# Reading an antibody interface, one mutant at a time

The surface this antibody covers is largely helical, mixing charged side chains with exposed phenylalanines and running into a short loop. It belongs to a carrier domain-containing protein from Actinomycetes.

Target: MEVTAVAREIREFVTRSLGTTVGDDEDYFELGLVNSLFAIELIAFVERGYAFTVEVDDLDRDNFRTVSRLAAFVVAKCAC

Starting antibody Fv: VH: QVQLVQSGAELKKPGASVKLSCKASGYTFTRYVISWVKQATGQGLEWIGEIIPRDGKTYYNEKFKGRATLTADKSTSTAYMELRSLRSEDSAVYFCARYRLPRYGIIWGTGTTVTVSS VL: DIQMTQSPSSLSASVGDRVTITCKASDHINYMLAWYQQKPGQAPRLLISGASTLQTGVPSRFSGSGTGKDYTLTISSLQPEDFATYYCQQYLGTQWTFGGGTKVEIK

Computed backbone of the complex, before any changes:
Amino acid sequence: MEVTAVAREIREFVTRSLGTTVGDDEDYFELGLVNSLFAIELIAFVERGYAFTVEVDDLDRDNFRTVSRLAAFVVAKCAC
Amino acid sequence: QVQLVQSGAELKKPGASVKLSCKASGYTFTRYVISWVKQATGQGLEWIGEIIPRDGKTYYNEKFKGRATLTADKSTSTAYMELRSLRSEDSAVYFCARYRLPRYGIIWGTGTTVTVSS
Amino acid sequence: DIQMTQSPSSLSASVGDRVTITCKASDHINYMLAWYQQKPGQAPRLLISGASTLQTGVPSRFSGSGTGKDYTLTISSLQPEDFATYYCQQYLGTQWTFGGGTKVEIK
Repeated sequence: MEVTAVAREIREFVTRSLGTTVGDDEDYFELGLVNSLFAIELIAFVERGYAFTVEVDDLDRDNFRTVSRLAAFVVAKCAC
Repeated sequence: QVQLVQSGAELKKPGASVKLSCKASGYTFTRYVISWVKQATGQGLEWIGEIIPRDGKTYYNEKFKGRATLTADKSTSTAYMELRSLRSEDSAVYFCARYRLPRYGIIWGTGTTVTVSS
Repeated sequence: DIQMTQSPSSLSASVGDRVTITCKASDHINYMLAWYQQKPGQAPRLLISGASTLQTGVPSRFSGSGTGKDYTLTISSLQPEDFATYYCQQYLGTQWTFGGGTKVEIK
């Protein structure tokens, strides 16, 4: 599983969800672009896109705050 | 090639339970989500729920929550759906399907017909 | 959850006709929309995912479009083998919902 391929998939989901492009290191929770449903939908996308469960301890918002951080988290989680 | 081979037809009485199987082959079972869908005769498609086989996490349509139980056996690459307290309106074809986002790429199982009659 | 309203419920058309089927979502579905063809006694066949991405082996006369809540399946020149029921489906969020289906009959 390649981190750049994962980042591209996450970027596409985030872009379509928010209706605008965000940089891979931009914190989309700080930009005021998201609502409470986005976070739930992002978690579901990750679980369904990479076939693992996001655990309570994984819900450090820093893992989910940027495309780059989320891609790294996914690759690390799937490597196990 | 990717295949989802489902168990054979079931005839049940009201109030009974049924457990349907979905045997997967031709792909890595733990890398895809398994979804279950109901289609009553001459009716549309209704989502029951899904399971992530790697760890057993499930999501259910609220209509079926409490009556449907989804499980997966990684050692046999087989997903199961149990439906309890059967009613006549549960008579339908039940499909399993596997998919993964974002491309979706859904592959459907062969379907299992369940008939509930007194 | 997100309701999918599909129209028409049925239609009759001649070979060579352009056929248009629509689905309206009750909320934005982020292009996460699939179109299926289903023939009697068969599992659904995926035609289009991501609103507009044609699946391998699906004839180019099938196309999908749409944004926001409104999505369209088009068959540019109807063929005899296109007699079937068509369904839309959203796969955003934690629950799938399907349109009610459109039965296409060949005159």

Every structure here, and every gain, loss or tie, is computed rather than measured. HC and LC mark the antibody's heavy and light chains, each numbered sequentially; residues without a chain label belong to the target. Each mutant is built on and compared with the template, the best design so far.

## Mutant 1

Problem: HC Arg103 in CDR-H3 lies near the like-charged Arg8, and LC Tyr31 in CDR-L1 rests on Arg16. What does HC Arg103Tyr/LC Tyr31Phe do?

Solution: It scores below the template. No reliable pose emerges, so contacts cannot explain why removing a likely repulsion is not enough.

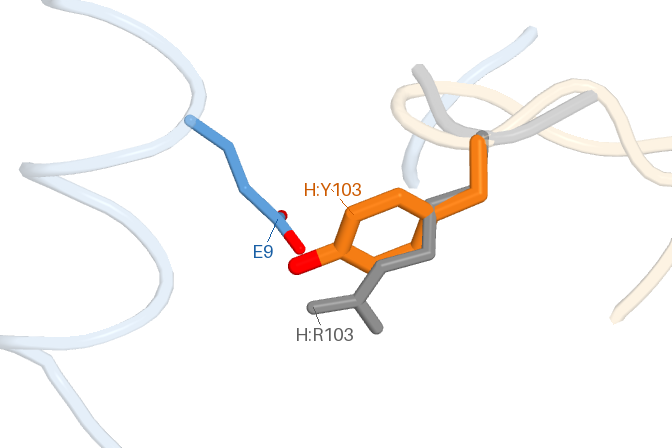
HC Arg103Tyr is overlaid on the template's pose near Glu9, with the old side chain gray, the new orange and target residues blue. Only one of the repeated predictions is pictured each time, with dashes for its possible hydrogen bonds; some don't hold up in repeat predictions, and the text doesn't count them.

## Mutant 2

Problem: LC Tyr31 leans on Arg16, while the backbone of LC Gly93 in CDR-L3 hydrogen-bonds to Arg48. How does LC Tyr31Asn/Gly93Thr fare?

Solution: Computed binding goes down, and the pose is uncertain. Losing a ring or restricting a flexible glycine could be responsible.

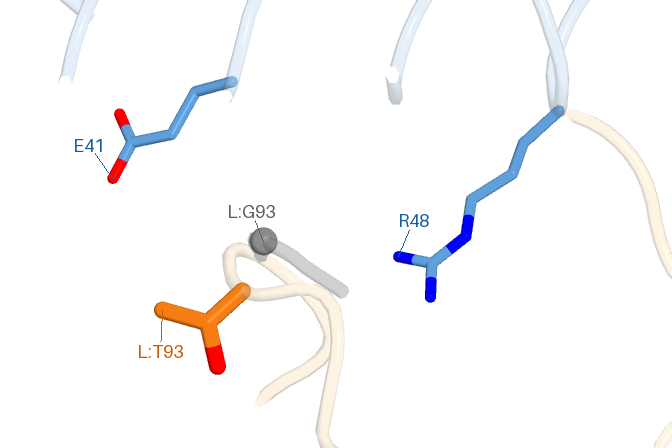
LC Gly93Thr is overlaid on the template's pose near Glu41 and Arg48.

## Mutant 3

Problem: HC Arg31 in CDR-H1 grazes Ala51, HC Pro102 meets Glu9 and Phe45, and LC Leu92 covers Phe13. What follows from HC Arg31Tyr/HC Pro102Thr/LC Leu92Thr?

Solution: The mutant scores lower, without a dependable pose. The more polar threonines may suit the phenylalanines poorly.

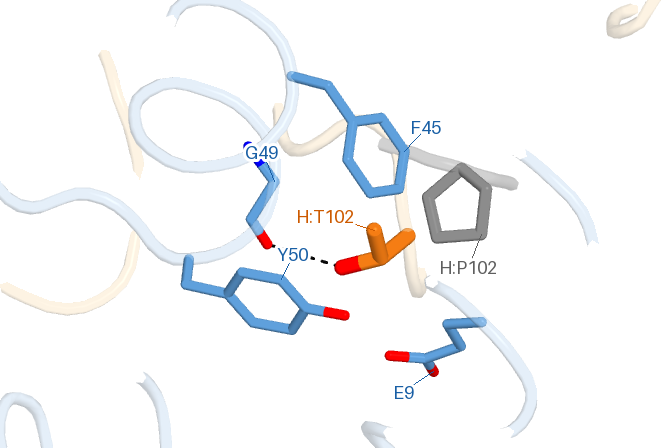
HC Pro102Thr is shown with Glu9, Phe45, Gly49 and Tyr50.

## Mutant 4

Problem: In CDR-H2, HC Glu50 forms a salt bridge with Arg48 and HC Lys57 brushes Thr53; LC Gln95 skims Arg48. What about HC Glu50Phe/HC Lys57Asp/LC Gln95Phe?

Solution: Computed binding drops sharply. The docking is uncertain, but phenylalanine cannot form a salt bridge, a plausible cost.

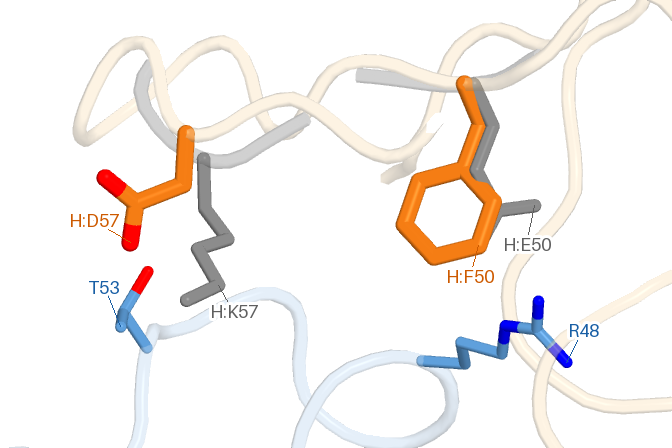
HC Glu50Phe/Lys57Asp is overlaid on the template's pose beside Arg48 and Thr53.

## Mutant 5

Problem: HC Arg54 hydrogen-bonds to the Ala51 backbone, HC Tyr99 to Arg48, and LC Asn30 to Ser17. How does HC Arg54Leu/HC Tyr99Phe/LC Asn30Leu compare?

Solution: It scores far below the template, with no trustworthy pose. All three side chains lose their hydrogen-bonding groups, which probably matters.

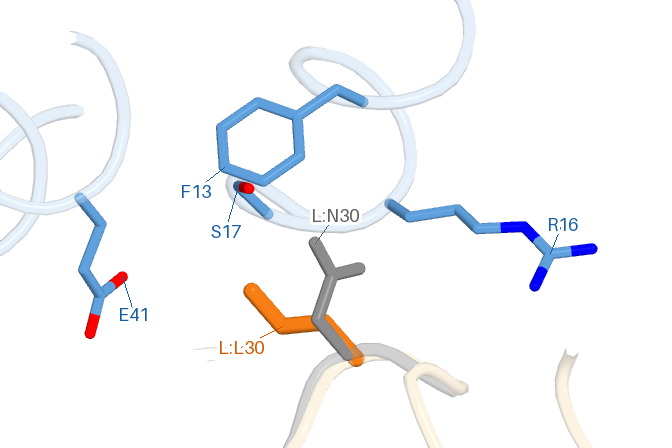
LC Asn30Leu is overlaid on the template's pose near Phe13, Arg16, Ser17 and Glu41.

## Mutant 6

Problem: HC Glu50 pairs with Arg48, HC Arg103 sits near Arg8, and LC Tyr31 lies against Arg16. What does HC Glu50Asp/HC Arg103Tyr/LC Tyr31Phe do?

Solution: Computed binding goes up greatly, and this becomes the template. HC Asp50 keeps the salt bridge, HC Tyr103 lightly touches Glu2, Ala5 and Glu9, and LC Phe31 lies on Arg8, Glu9 and Glu12. Framework HC Trp47 now meets Arg48, HC Tyr59 reaches Ala44, and LC Thr94 reaches Glu41.

Only HC Glu50Asp separates this from mutant 1, so it makes the difference in this background. The shorter acid may let the target seat more closely.

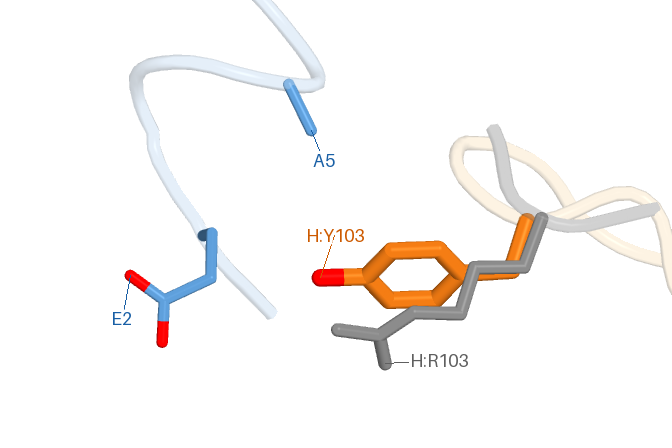
HC Arg103Tyr is shown near Glu2 and Ala5, with the old binder overlaid on the new pose.

## Mutant 7

Problem: HC Arg31 brushes Ala51, Cys78 and Cys80. LC Thr94 in CDR-L3 touches Glu41, and its backbone bonds to Arg48. What happens with HC Arg31Asn/LC Thr94Leu?

Solution: It scores above the template and replaces it. HC Asn31 only grazes Ala51. LC Leu94 keeps both contacts and adds Phe13, Ala44 and Phe45, while LC Leu92 gains Glu12. Covering that hydrophobic patch is the likeliest benefit, although neither mutation is tried alone.

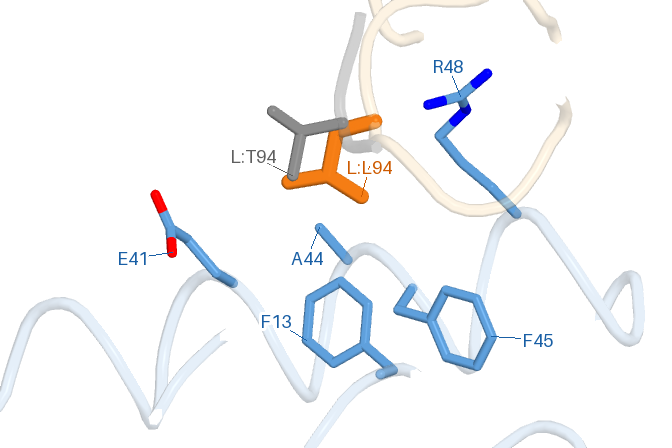
LC Thr94Leu is shown among Phe13, Glu41, Ala44, Phe45 and Arg48.

## Mutant 8

Problem: HC Val33 in CDR-H1 sits against Arg48 and Ala51, HC Arg54 skims Ala51, Phe52 and Lys77, and HC Tyr99 bonds to the Arg48 backbone. How does HC Val33Gln/Arg54Phe/Tyr99Ser fare?

Solution: Computed binding falls steeply. HC Gln33 keeps only glancing contact, and the other two find no lasting partner. Serine is probably too short to replace tyrosine's hydrogen bond.

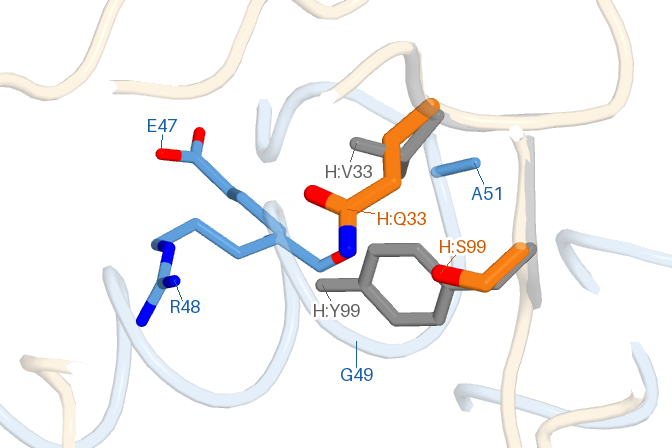
HC Val33Gln/Tyr99Ser is shown with Glu47, Arg48, Gly49 and Ala51.

## Mutant 9

Problem: HC Asp50 pairs with Arg48, and LC Met32 covers Glu9 and Phe45. HC Leu101 in CDR-H3 touches Glu9, Gly49 and Tyr50, bonding backbone to backbone with Gly49. What does HC Asp50Glu/HC Leu101Gly/LC Met32Lys give?

Solution: The mutant scores far lower and has no reliable pose. Lengthening the acid, deleting leucine's side chain and placing charge beside Phe45 could each contribute.

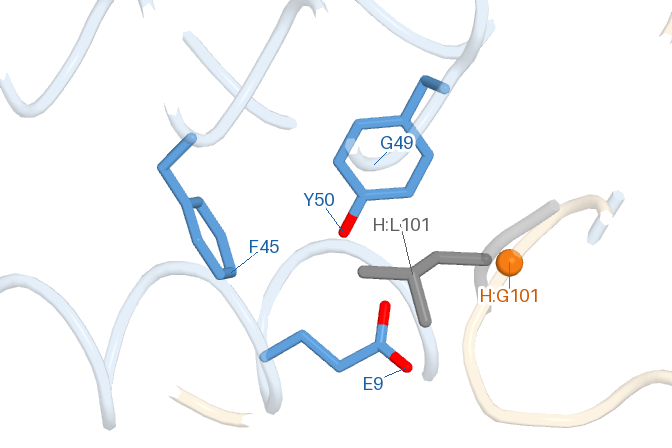
HC Leu101Gly is overlaid on the template's pose near Glu9, Phe45, Gly49 and Tyr50.

## Mutant 10

Problem: HC Arg100 rests on Tyr50 and Ala51, and neighboring HC Leu101 on Glu9, Gly49 and Tyr50. What is the effect of HC Arg100Leu/Leu101Ala?

Solution: Computed binding goes far down, leaving the pose unresolved. Shorter side chains may leave CDR-H3 too little grip around Tyr50.

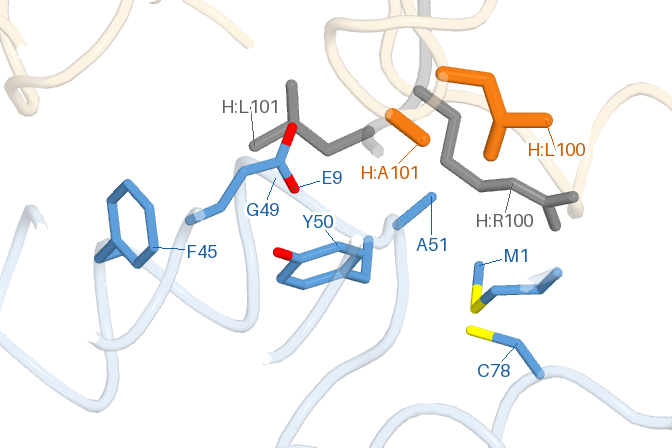
HC Arg100Leu/Leu101Ala is overlaid on the template's pose near Glu9, Gly49, Tyr50 and Ala51.

## Mutant 11

Problem: LC Asp27 in CDR-L1 forms a salt bridge with Arg16, and LC Leu92 spans Glu12, Phe13 and Arg16. How does LC Asp27Gln/Leu92Asn compare?

Solution: It scores below the template. Both amides hydrogen-bond to Arg16, apparently too little to repay the lost charge pair and hydrophobic cover.

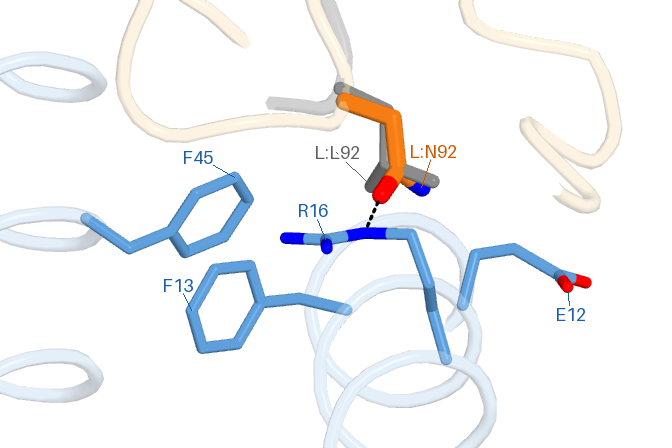
LC Leu92Asn is shown with Glu12, Phe13, Arg16 and Phe45.

## Mutant 12

Problem: HC Arg100 and HC Leu101 both touch Tyr50, while LC Asn30 hydrogen-bonds to Glu12. What follows from HC Arg100Met/HC Leu101Thr/LC Asn30Lys?

Solution: Computed binding drops heavily, and the pose shifts. HC Met100 disengages, HC Thr101 only brushes Glu9 and Gly49, and LC Lys30 moves to Ser17. New contacts elsewhere, including LC Trp96 on Arg48, apparently cannot offset these losses and those at HC Trp47 and HC Asp55.

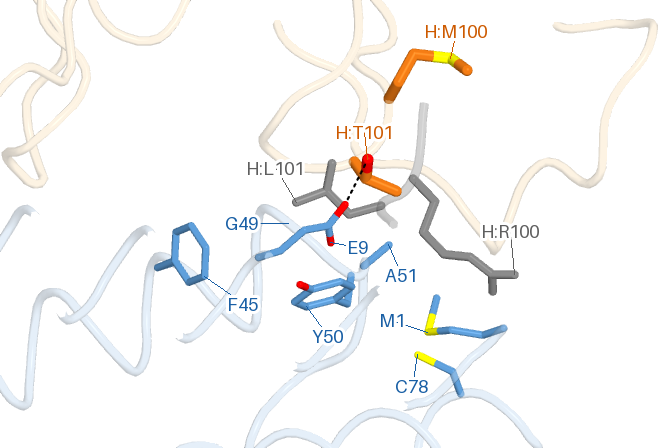
HC Arg100Met/Leu101Thr is shown near Glu9, Gly49, Tyr50 and Ala51.

## Mutant 13

Problem: HC Tyr59 in CDR-H2 lies on Ala44 and Arg48 and hydrogen-bonds to Glu47; HC Arg100 meets Tyr50 and Ala51. What does HC Tyr59Ala/Arg100Tyr do?

Solution: The mutant scores far below the template and docks differently. HC Ala59 holds nothing steadily, HC Tyr100 grazes Arg16, Ser17 and Leu37, and CDR-H2 loses contacts with Phe52 and Thr53. Either original side chain may help anchor the pose.

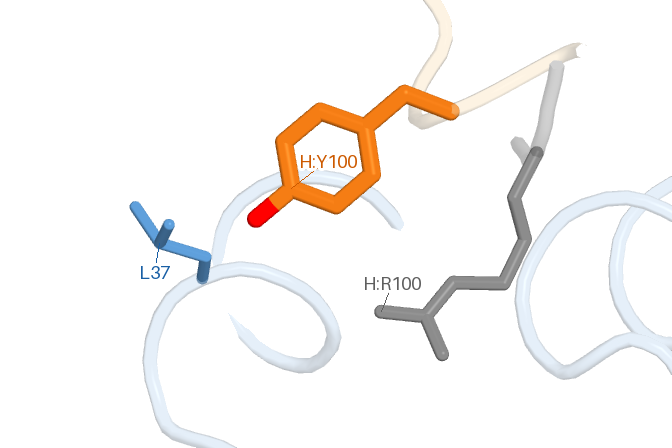
HC Arg100Tyr is shown near Leu37, with the old binder overlaid on the new pose.

## Mutant 14

Problem: HC Asp50 pairs with Arg48, and LC Phe31 lies across Arg8, Glu9 and Glu12. What happens when HC Asp50Glu/LC Phe31Tyr restores both starting residues?

Solution: Computed binding goes down markedly. The salt bridge survives and LC Gly93 regains its bond to Arg48, but LC Tyr31 loses Glu9 and HC Val33 loses Arg48. Together with mutants 1 and 6, this suggests the acid's length matters, though the added hydroxyl may share responsibility.

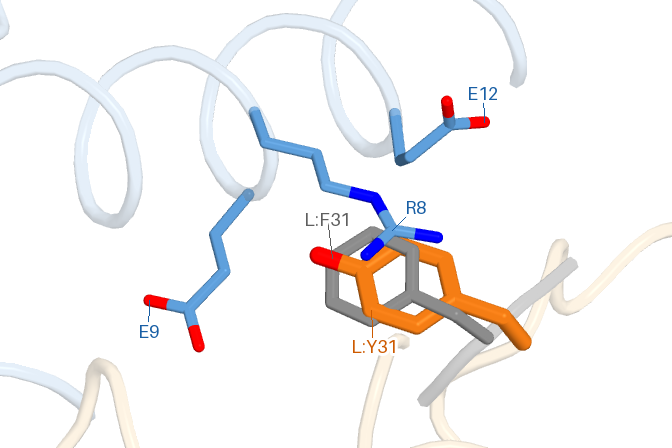
LC Phe31Tyr is shown beside Arg8, Glu9 and Glu12.

## Mutant 15

Problem: HC Tyr32 skims Ala51, LC Asp27 pairs with Arg16, and LC Phe31 covers Arg8, Glu9 and Glu12. How does HC Tyr32Leu/LC Asp27Asn/LC Phe31Trp fare?

Solution: It scores much lower. HC Leu32 still skims Ala51, but neither new LC residue holds the target, and contacts with Ala5, Val6 and Phe45 are lost elsewhere. The missing charge and larger ring are both suspects.

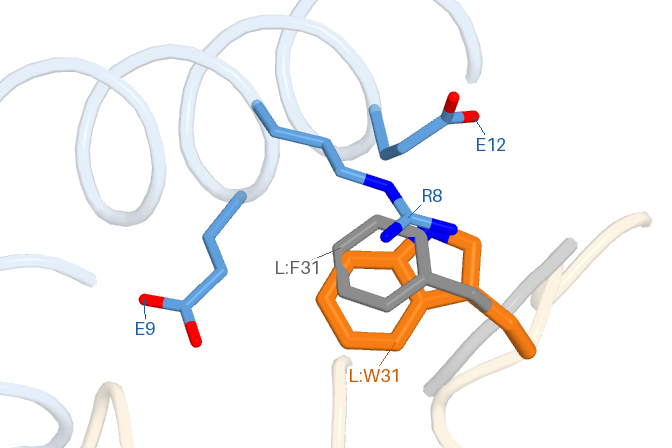
LC Phe31Trp is shown near Arg8, Glu9 and Glu12.

## Mutant 16

Problem: HC Arg100 and HC Leu101 meet Tyr50, and LC Phe31 sits on Arg8, Glu9 and Glu12. What does HC Arg100Tyr/HC Leu101Phe/LC Phe31Trp give?

Solution: Computed binding falls a long way. HC Tyr100 has no stable partner, HC Phe101 gains Phe45 but loses Tyr50 and the Gly49 backbone bond, and LC Trp31 moves to Arg16. CDR-H3 also leaves Ala5 and Val6, suggesting these rings fit poorly.

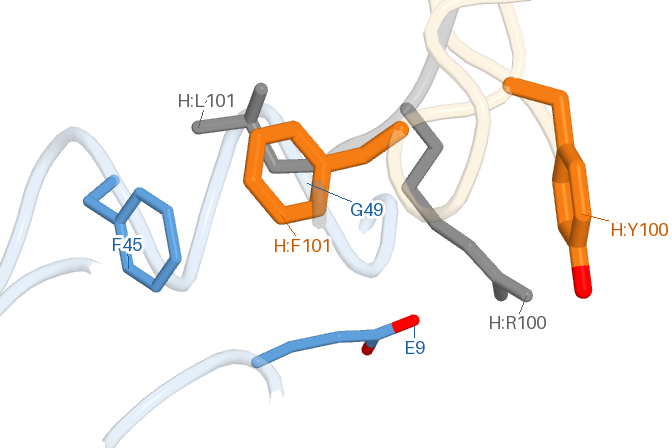
HC Arg100Tyr/Leu101Phe is shown near Glu9, Phe45 and Gly49, with the old binder overlaid on the new pose.

## Mutant 17

Problem: HC Val33 touches Arg48 and Ala51, HC Asp55 hydrogen-bonds to Thr53, and LC His28 brushes Arg16. What about HC Val33Phe/HC Asp55Ser/LC His28Glu?

Solution: The mutant scores far lower, with no dependable pose. Crowding near Arg48 or a weakened hold on Thr53 might explain it.

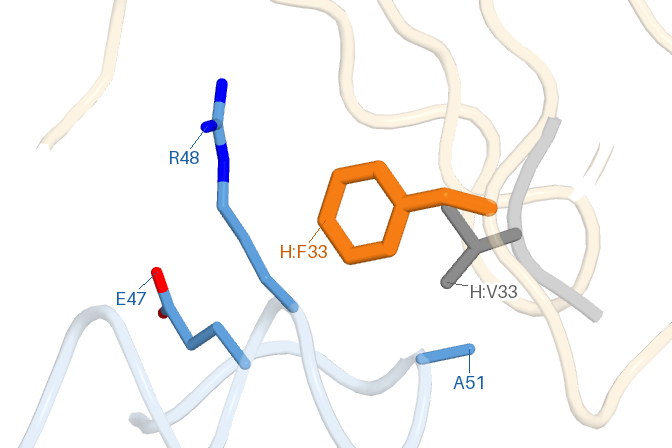
HC Val33Phe is shown with Glu47, Arg48 and Ala51.

## Mutant 18

Problem: HC Tyr59 bonds to Glu47, HC Leu101 touches Glu9, Gly49 and Tyr50, and HC Pro102 covers Met1, Ala5 and Val6. How does HC Tyr59Phe/Leu101Ile/Pro102Val compare?

Solution: Computed binding goes down sharply. HC Ile101 keeps leucine's contacts and adds Phe45, but HC Phe59 loses the Glu47 bond and HC Val102 trades Ala5 and Val6 for Tyr50. HC Tyr99 also loses its bond to Arg48. The missing hydroxyl and proline's lost rigidity are plausible causes.

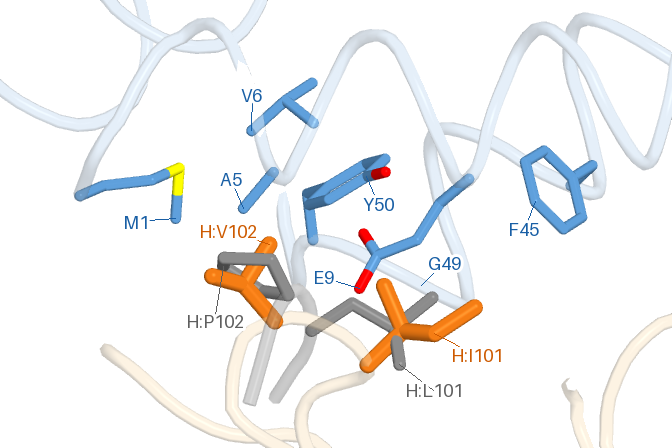
HC Leu101Ile/Pro102Val is shown with Met1, Ala5, Val6, Glu9, Phe45, Gly49 and Tyr50.

## What this target wants

The best design is mutant 7, carrying HC Arg31Asn/Glu50Asp/Arg103Tyr and LC Tyr31Phe/Thr94Leu. It scores far above the start, with a confidently predicted interface.

Final design: VH: QVQLVQSGAELKKPGASVKLSCKASGYTFTNYVISWVKQATGQGLEWIGDIIPRDGKTYYNEKFKGRATLTADKSTSTAYMELRSLRSEDSAVYFCARYRLPYYGIIWGTGTTVTVSS VL: DIQMTQSPSSLSASVGDRVTITCKASDHINFMLAWYQQKPGQAPRLLISGASTLQTGVPSRFSGSGTGKDYTLTISSLQPEDFATYYCQQYLGLQWTFGGGTKVEIK

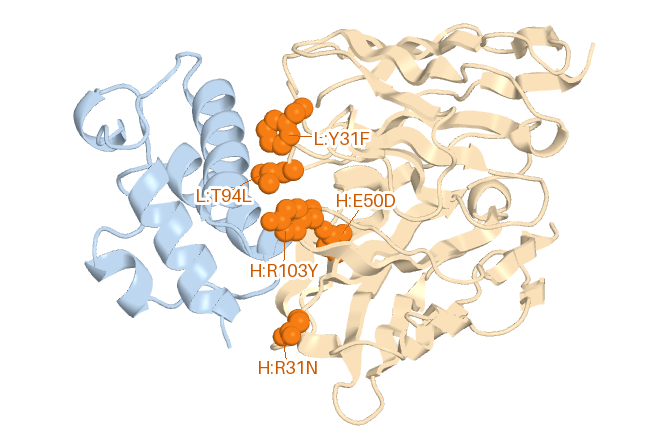
The final complex shows the target in pale blue and the binder in pale orange, with side chains changed from the start as orange spheres.

The predictions favor surrounding Arg48 with a short acid at HC 50, compact HC Val33, and the aromatics HC Trp47, HC Tyr59 and HC Tyr99, with both tyrosine hydroxyls intact. They favor leucines at LC 92 and LC 94 over the Phe13/Phe45 patch, and phenylalanine at LC 31 against Arg8, Glu9 and Glu12. CDR-H3 fits best with HC Arg100, HC Leu101 and HC Pro102 spanning Tyr50 and the target's N-terminus. At the edges, LC Asp27 pairs with Arg16, HC Lys57 with Glu47, and HC Asp55 bonds to Thr53.

Because the mutations come in groups, most individual preferences remain inferences. The predictions disfavor combinations that lengthen the acid at HC 50, strip salt bridges or hydrogen bonds, put polar side chains over the phenylalanines, or shrink or enlarge the CDR-H3 contacts at HC 100 and HC 101.